Researcher: This site on holo-[acyl-carrier-protein] synthase from Actinomycetes mixes aromatic side chains with arginines and exposed loop backbone. A minibinder must somehow cover the greasy parts without leaving polar groups stranded away from water.

The target sequence is: MNGGSGPTGVGLDLLDRTELDRLTTRRWFLRYCYAPEEIERAHRLTGRRRQEYLAGRFAAKEAVLKALGRGLFQGVAPRDILVGRAAGGAPHVELRGSAAEAAPGTTVLISITHKGDAVAAVALTVPRDDIPCDDIPSDDIPRTHDEEERRGS

The starting binder is: MSNLEKVERLGAYFEENGDRLSLEGVRRVMLAIFPAAIEFLREVGNYRSARQVADVSRLVVEDGHDKVEMLRFIVRFLREAVRAAERAR

Folding the sequences together gives this model.
């Protein structure tokens, strides 16, 4: 597909955090779905906190994949979608490897919510700095790294 | 039988019968569905997906996959991947 900057994509993922209980005990799943930094963080957590961390990151990665028009095993490894925190505590997504290759020049914004046994994530992909601000009508949505936090606590 | 058809038939067989499979039956499905998916993805030129699935296959073998729930997860997403690749052909 040729042409200009890719369009804005949106993805939503909702899962019961217990759906991953068995998968997250398997090294293949952890190594495919999570960056080394995320695995190290998970090892410092126990019990429900670890479960929520791994489920939240997985939901966010799935939401990002959907926003990119993809799914698991479709050329973008979820471990290449690193979910962290920016200064100020907002969730932040870093695209690496296969994810960066699939989405060049793309900013990813996410929100993650935990409620009871459920975790939900939404992802929005927007072209990074592809549209100059002085050329954009005032009713356009700015495309920035910053995103209003939507995590529930 | 085409590789796409192999993935779909193995996937459907597993969805219907997986809970009744012996450990060897689960292993046989796993050892058949991964190569079929990889070969199909290569046939349609989707080399990134094929490489990714091959890497996962190796990791699953290293882990000694032994549970129906794990294979159910794998089967679901392999079927989705080959369907997406077929649509993009």
């Amino acid at each position: 597909m040729n042409g200009g900057s890719g369009p804005t994509g949106v993805g939503l993922d909702l899962l019961d955090r217990t759906e991953l209980d068995r998968l997250t005990t398997r090294r293949w799943f952890l190594r495919y779905c999570y960056a080394p930094e995320e695995i190290e963080r998970a090892h410092r957590l126990t019990g429900r906190r670890r479960q929520e961390y791994l489920a939240g990151r997985f939901a966010a990665k799935e939401a990002v994949l959907k926003a990119l028009g993809r799914g698991l095993f479709q050329g973008v490894a979820p471990r290449d979608i690193l979910v962290g925190r920016a200064a100020g505590g907002a969730p932040h997504v870093e695209l690496r490897g296969s994810a960066a290759e699939a989405a060049p020049g793309t900013t990813v914004l996410i929100s993650i919510t935990h409620k009871g046994d459920a975790v939900a994530a939404v992802a929005l992909t927007v072209p990074r700095d592809d549209i100059p601000c002085d050329d954009i009508p005032s009713d356009d949505i700015p495309r920035t790294h910053d995103e209003e936090e939507r995590r529930g606590s | 039988m085409s590789n796409l058809e192999k993935v779909e038939r193995l996937g459907a067989y597993f969805e219907e019968n997986g809970d009744r499979l012996s450990l060897e039956g689960v292993r046989r499905v796993m050892l058949a569905i991964f190569p079929a998916a990889i070969e199909f993805l290569r046939e349609v030129g989707n080399y990134r997906s094929a490489r990714q699935v091959a890497d996962v296959s190796r990791l699953v073998v290293e882990d000694g996959h032994d549970k129906v729930e794990m294979l159910r997860f794998i089967v679901r997403f392999l079927r989705e991947a080959v369907r997406a690749a077929e649509r993009a052909r």

Modeller: All structures and binding changes here come from computation, not measurement. Each round alters the incumbent, the best design so far, and is judged against it.

Researcher: Binder V56, in helix 3, rests against target W28, Y32 and F73. What's the likely effect of V56W?

Modeller: A large predicted loss in binding, with no reliable placement on the target. Tryptophan is probably too bulky for the space among those rings.

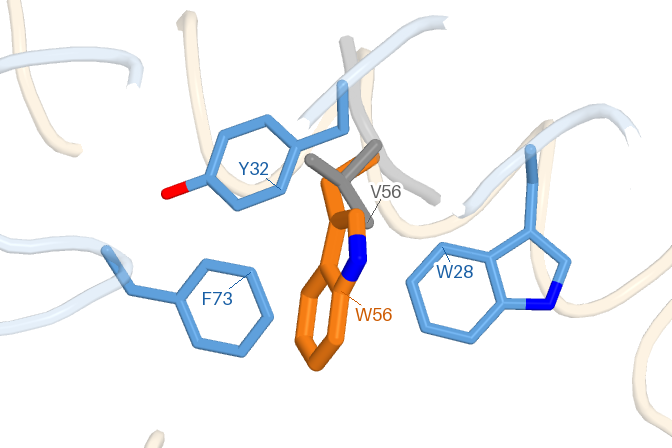
V56W is overlaid on the incumbent's pose, with the old side chain gray, the new one orange, and target W28, Y32 and F73 blue. Only one of the repeated predictions is pictured each time, with dashes for its possible hydrogen bonds; the discussion ignores those that don't recur across predictions.

Researcher: Binder D63, in helix 3, hydrogen-bonds along target R26 to W28 and forms a salt bridge with R27, while helix 4's E80 grazes target Q74. Would D63G with E80H bind better or worse?

Modeller: Much worse, by prediction, and no clear pose emerges. Glycine removes the carboxylate and may loosen the helix, though E80H could share the blame.

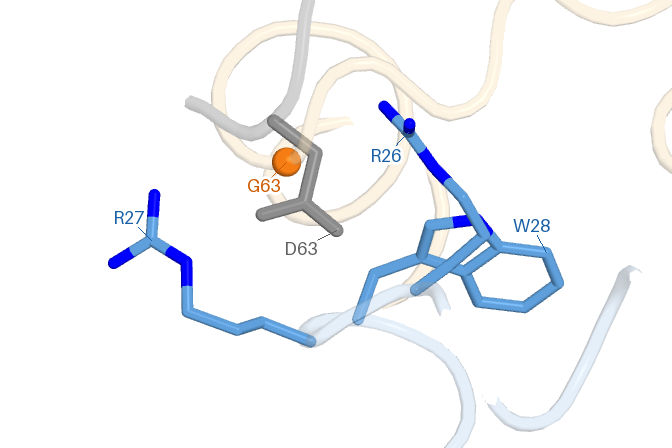
D63G is overlaid on the incumbent's pose beside target R26, R27 and W28.

Researcher: Binder V53, in helix 3, touches target F73. Is V53W a gain or a loss, in your view?

Modeller: A predicted loss, with the new contacts uncertain. The larger side chain may crowd the target's loop.

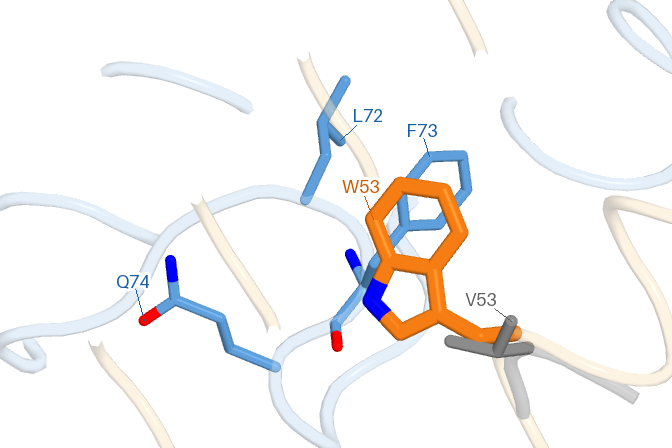
V53W is overlaid on the incumbent's pose near target L72, F73 and Q74.

Researcher: Binder E62, in helix 3, only brushes target R31. What should E62R do?

Modeller: It is expected to weaken binding sharply, leaving no dependable pose. Although the original contact is marginal, a positive charge here plausibly repels the target's nearby arginines.

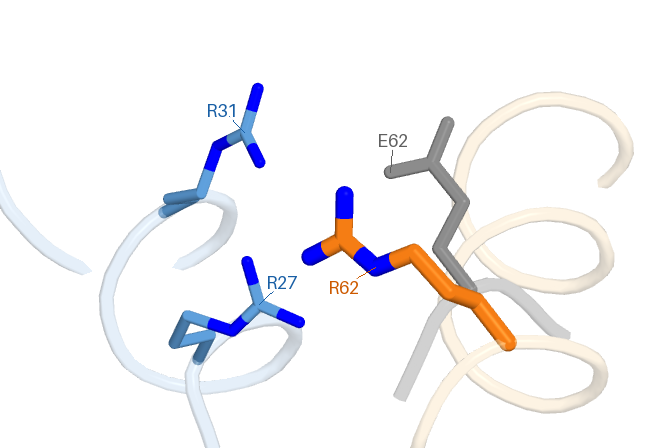
E62R is overlaid on the incumbent's pose beside target R27 and R31.

Researcher: Binder S49, in helix 3, touches target Q74 and hydrogen-bonds to the G75 backbone. Would S49E help or hurt, paired with D63N at the salt bridge to target R27?

Modeller: It is predicted to hurt badly, and the binder finds no convincing position. Both variants lacking D63 fare poorly, suggesting its charge matters, but neither isolates it.

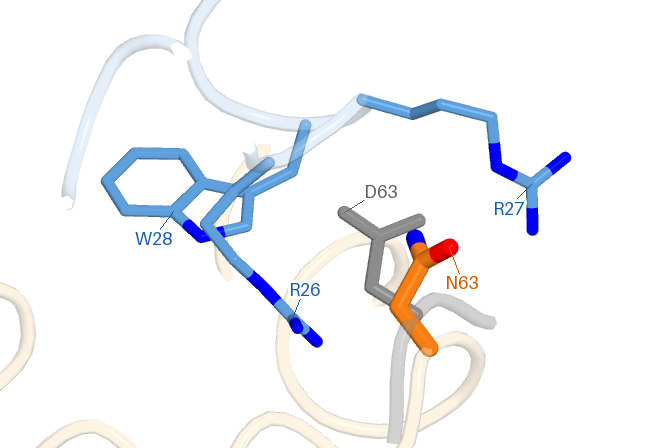
D63N is overlaid on the incumbent's pose beside target R26, R27 and W28.

Researcher: Binder I74, in helix 4, lies against target W28. Is I74V a gain or a loss?

Modeller: A computed gain, so this becomes the incumbent. Valine still meets target W28. Being one carbon smaller may ease the fit, but the contacts don't explain the improvement.

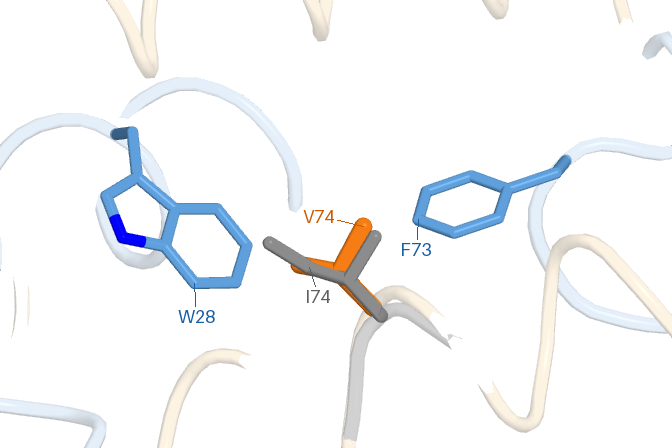
I74V is shown with target W28 and F73.

Researcher: Binder Q52, in helix 3, touches target G75 and bonds to its backbone. The binder's own F73, in helix 4, contacts target L23, W28, F29, F58 and L72. What's the likely effect of Q52D with F73H?

Modeller: A large predicted gain, and both substitutions carry forward. D52 lies against target Y32 and forms a salt bridge with R79, while H73 keeps only target L23. The new charge pair may outweigh the lost packing, or histidine may let the helix settle differently. Their contributions can't be separated.

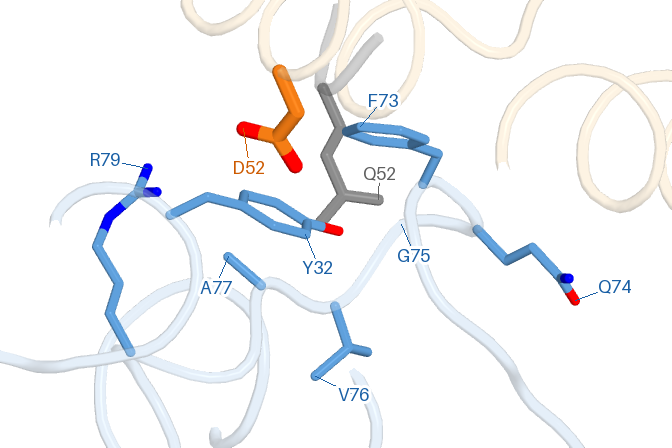
Q52D is shown with target Y32, R79 and the loop from F73 to A77.

Researcher: Binder L59, in helix 3, leans on target W28 and R31. D66, in a binder loop, pairs with target R26 and hydrogen-bonds to W28. Would L59A with D66S bind better or worse?

Modeller: Far worse in the model, with no trustworthy pose. Giving up hydrophobic cover and a salt bridge together probably undermines the grip around target W28.

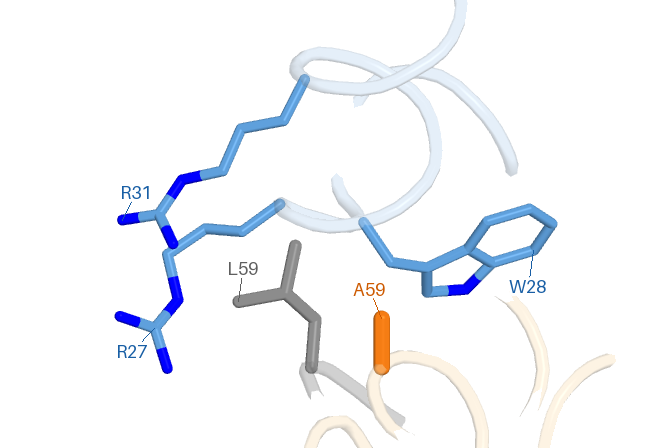
L59A is shown with target R27, W28 and R31.

Researcher: In binder helix 4, E69 forms a salt bridge with target R22, and M70 touches target R22, L23 and R26. Is E69P with M70L a gain or a loss?

Modeller: A predicted loss. L70 keeps methionine's partners, but P69 makes no lasting contact. Proline is the likelier culprit, since it removes the charge pair and lacks a backbone hydrogen-bond donor.

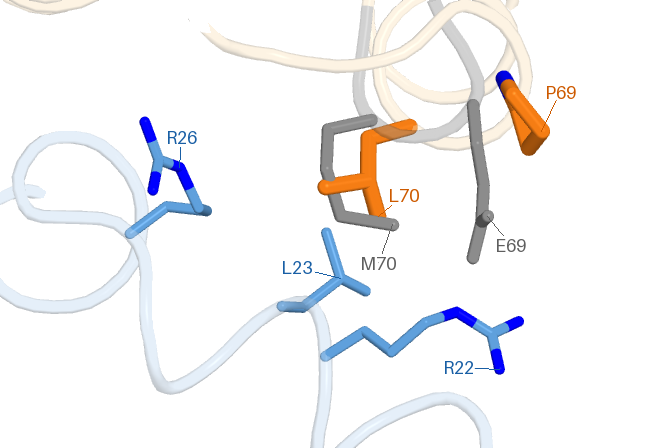
E69P and M70L are shown with target R22, L23 and R26.

Researcher: What do you expect from L59Y with M70Q, replacing the leucine on target W28 and R31 and the methionine on target R22, L23 and R26?

Modeller: Weaker predicted binding. Both positions keep their partners, and Y59 adds contact with target R27 and a hydrogen bond to R31. However, binder D66 loses its bond to target W28. The ring may disturb the local fit, or glutamine may be costly to bury.

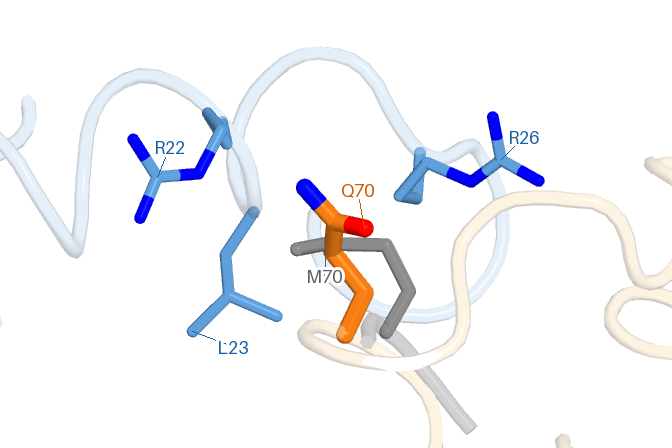
M70Q is shown with target R22, L23 and R26.

Researcher: Would L59A alone, shortening the side chain against target W28 and R31, tighten or loosen the binder's hold?

Modeller: It is predicted to loosen it greatly. A59 reaches only target W28. Elsewhere, binder V56 leaves target Y32, binder D63 loses its salt bridge to target R27, and binder D66 its bond to target W28. Leucine apparently helps seat its neighbours too.

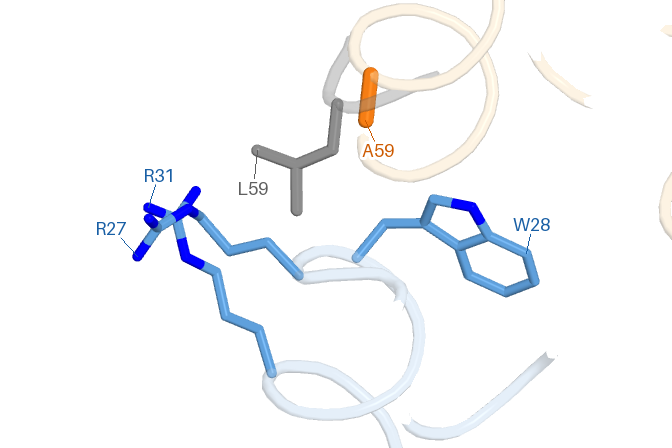
L59A is shown beside target R27, W28 and R31.

Researcher: Binder R48, in helix 3, touches target G75, and binder M70 still meets target R22, L23 and R26. Is R48E with M70S a gain or a loss?

Modeller: A predicted gain, and both join the incumbent. E48 forms a salt bridge with target R70. S70 touches target R26 and hydrogen-bonds to W28, as binder D66 gives up its own bond there, and binder K67 now reaches target R26. Better charge matching and a new partner for the tryptophan may both help, though neither substitution is isolated.

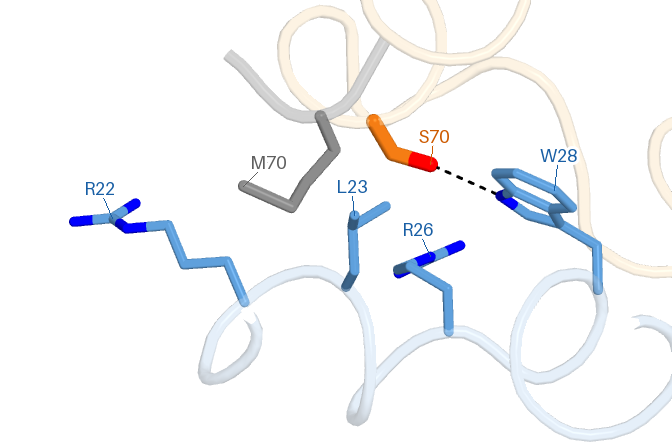
M70S is shown with target R22, L23, R26 and W28.

Researcher: Binder L59 now contacts target W28, R31 and Y32, while binder D66 pairs with target R26. What's the likely effect of L59D with D66K?

Modeller: A steep predicted loss, without a settled pose. Aspartate probably buries charge against aromatic rings, while lysine would turn attraction to the arginine into repulsion.

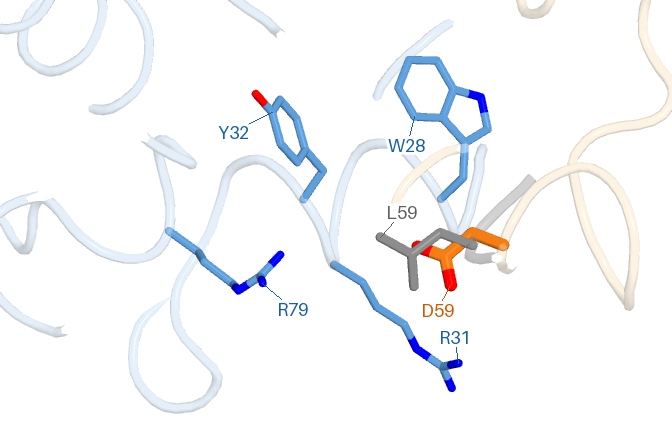
L59D is overlaid on the incumbent's pose near target W28, R31 and Y32.

Researcher: Binder V56 touches target Y32 and F73, and helix 4's F77 touches target L72 and F73. Would V56I with F77M bind better or worse?

Modeller: Worse, by prediction. Those contacts persist and M77 adds target W28, so the partners alone don't explain it. Extra bulk at 56 or a flexible chain replacing a rigid ring could be responsible.

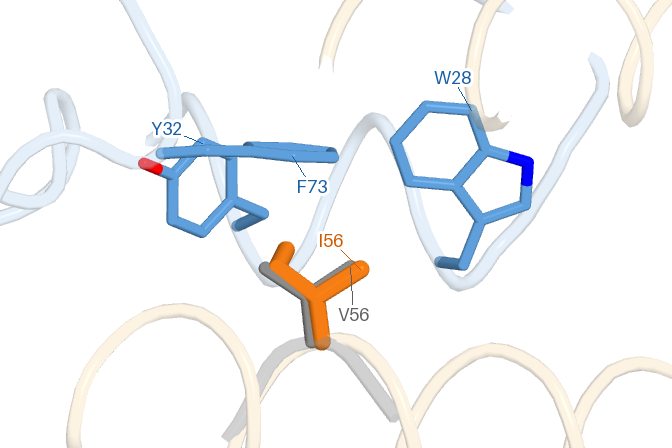
V56I is shown with target W28, Y32 and F73.

Researcher: Is L59Y by itself a gain or a loss, where leucine meets target W28, R31 and Y32?

Modeller: A large computed loss. Tyrosine has the same neighbours, so I infer that its flat ring or hydroxyl suits the space less well than branched leucine.

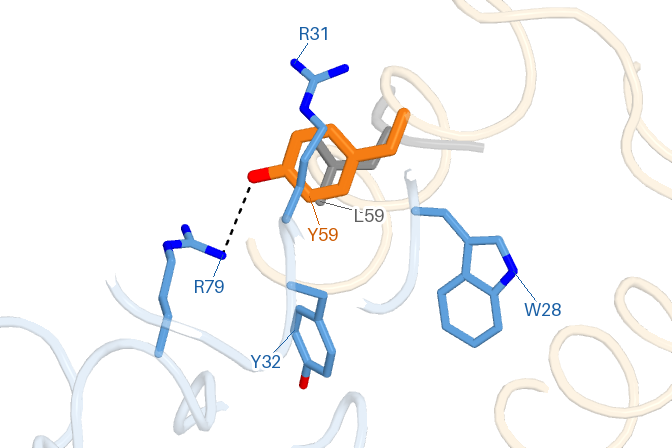
L59Y is shown with target W28, R31, Y32 and R79.

Researcher: What should L59K do at that same leucine, against target W28, R31 and Y32?

Modeller: Predicted binding falls sharply, and no credible arrangement appears. Lysine offers a hydrocarbon stem, but its charge is probably unwelcome beside target R31.

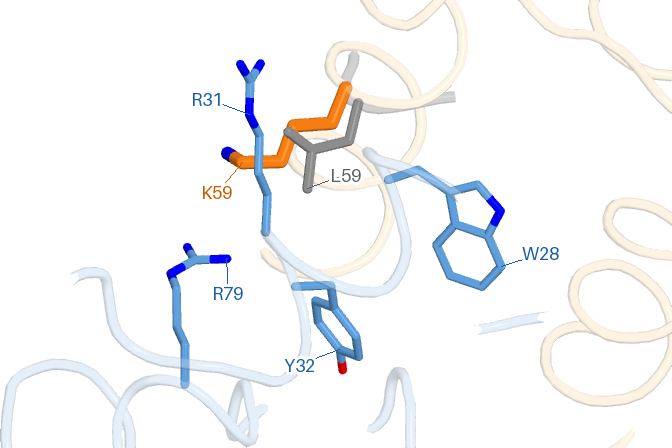
L59K is overlaid on the incumbent's pose near target W28, R31 and Y32.

Researcher: Would L59F with D66I help or hurt, changing that leucine and the aspartate paired with target R26?

Modeller: It is expected to hurt greatly, with the pose unresolved. Phenylalanine may fit poorly, as tyrosine seems to, and isoleucine cannot form the salt bridge.

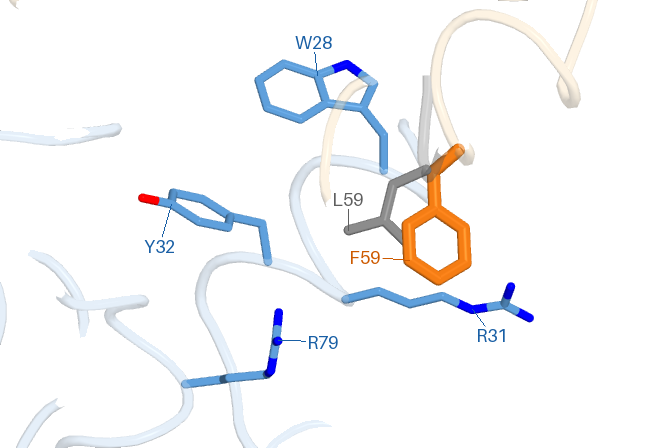
L59F is overlaid on the incumbent's pose near target W28, R31 and Y32.

Researcher: Binder D52 now nestles against target Y32, F73 and G75, hydrogen-bonding to Y32 and the backbone of Q74 and G75. Binder A84, in helix 4, skims target Q74. Is D52Y with A84Y a gain or a loss?

Modeller: A large predicted loss, with no reliable contacts to describe. Tyrosine probably cannot reproduce aspartate's compact hydrogen bonding, though bulk at 84 may also interfere.

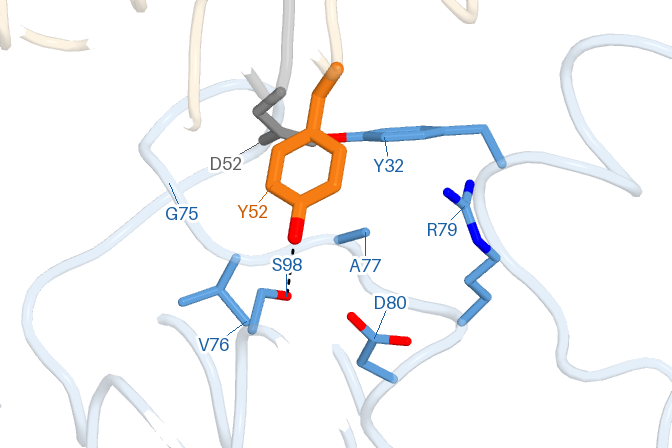
D52Y is shown with target Y32, G75, V76, A77 and R79.

Researcher: Which design ranks best overall?

Modeller: The one carrying R48E, Q52D, M70S, F73H and I74V, which is predicted to bind far better than the start, with a confidently modelled interface.

Its sequence is: MSNLEKVERLGAYFEENGDRLSLEGVRRVMLAIFPAAIEFLREVGNYESARDVADVSRLVVEDGHDKVESLRHVVRFLREAVRAAERAR

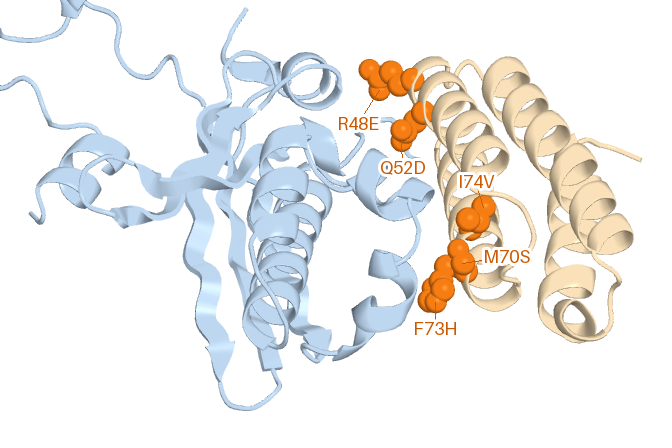
The whole final complex shows the target in pale blue, the binder in pale orange, and side chains differing from the start as orange spheres.

Researcher: What does this target want from a binder?

Modeller: The predictions favor a closely fitted hydrophobic centre on binder helices 3 and 4. Binder V53, V56, L59, V60, V74, F77, L78 and A81 together cover target W28, Y32 and F73. Single substitutions support leucine at 59 over alanine, tyrosine or lysine, valine at 53 and 56 over tryptophan, and valine at 74 over isoleucine.

Around that centre, they favor acids facing arginines: binder E48 with target R70, and likewise D55 with R79, E62 with R31, D63 and D66 with R26, and E69 with R22. Short polar side chains supply hydrogen bonds, binder D52 to target Y32 and the loop backbone, and binder S70 to target W28. The evidence for binder positions 48, 52, 63, 66, 69, 70 and 73 comes from paired substitutions, so it is less certain.

The predictions argue against wedging large rings into helix 3, shrinking or charging binder L59, and removing or reversing the acids that face the target's arginines.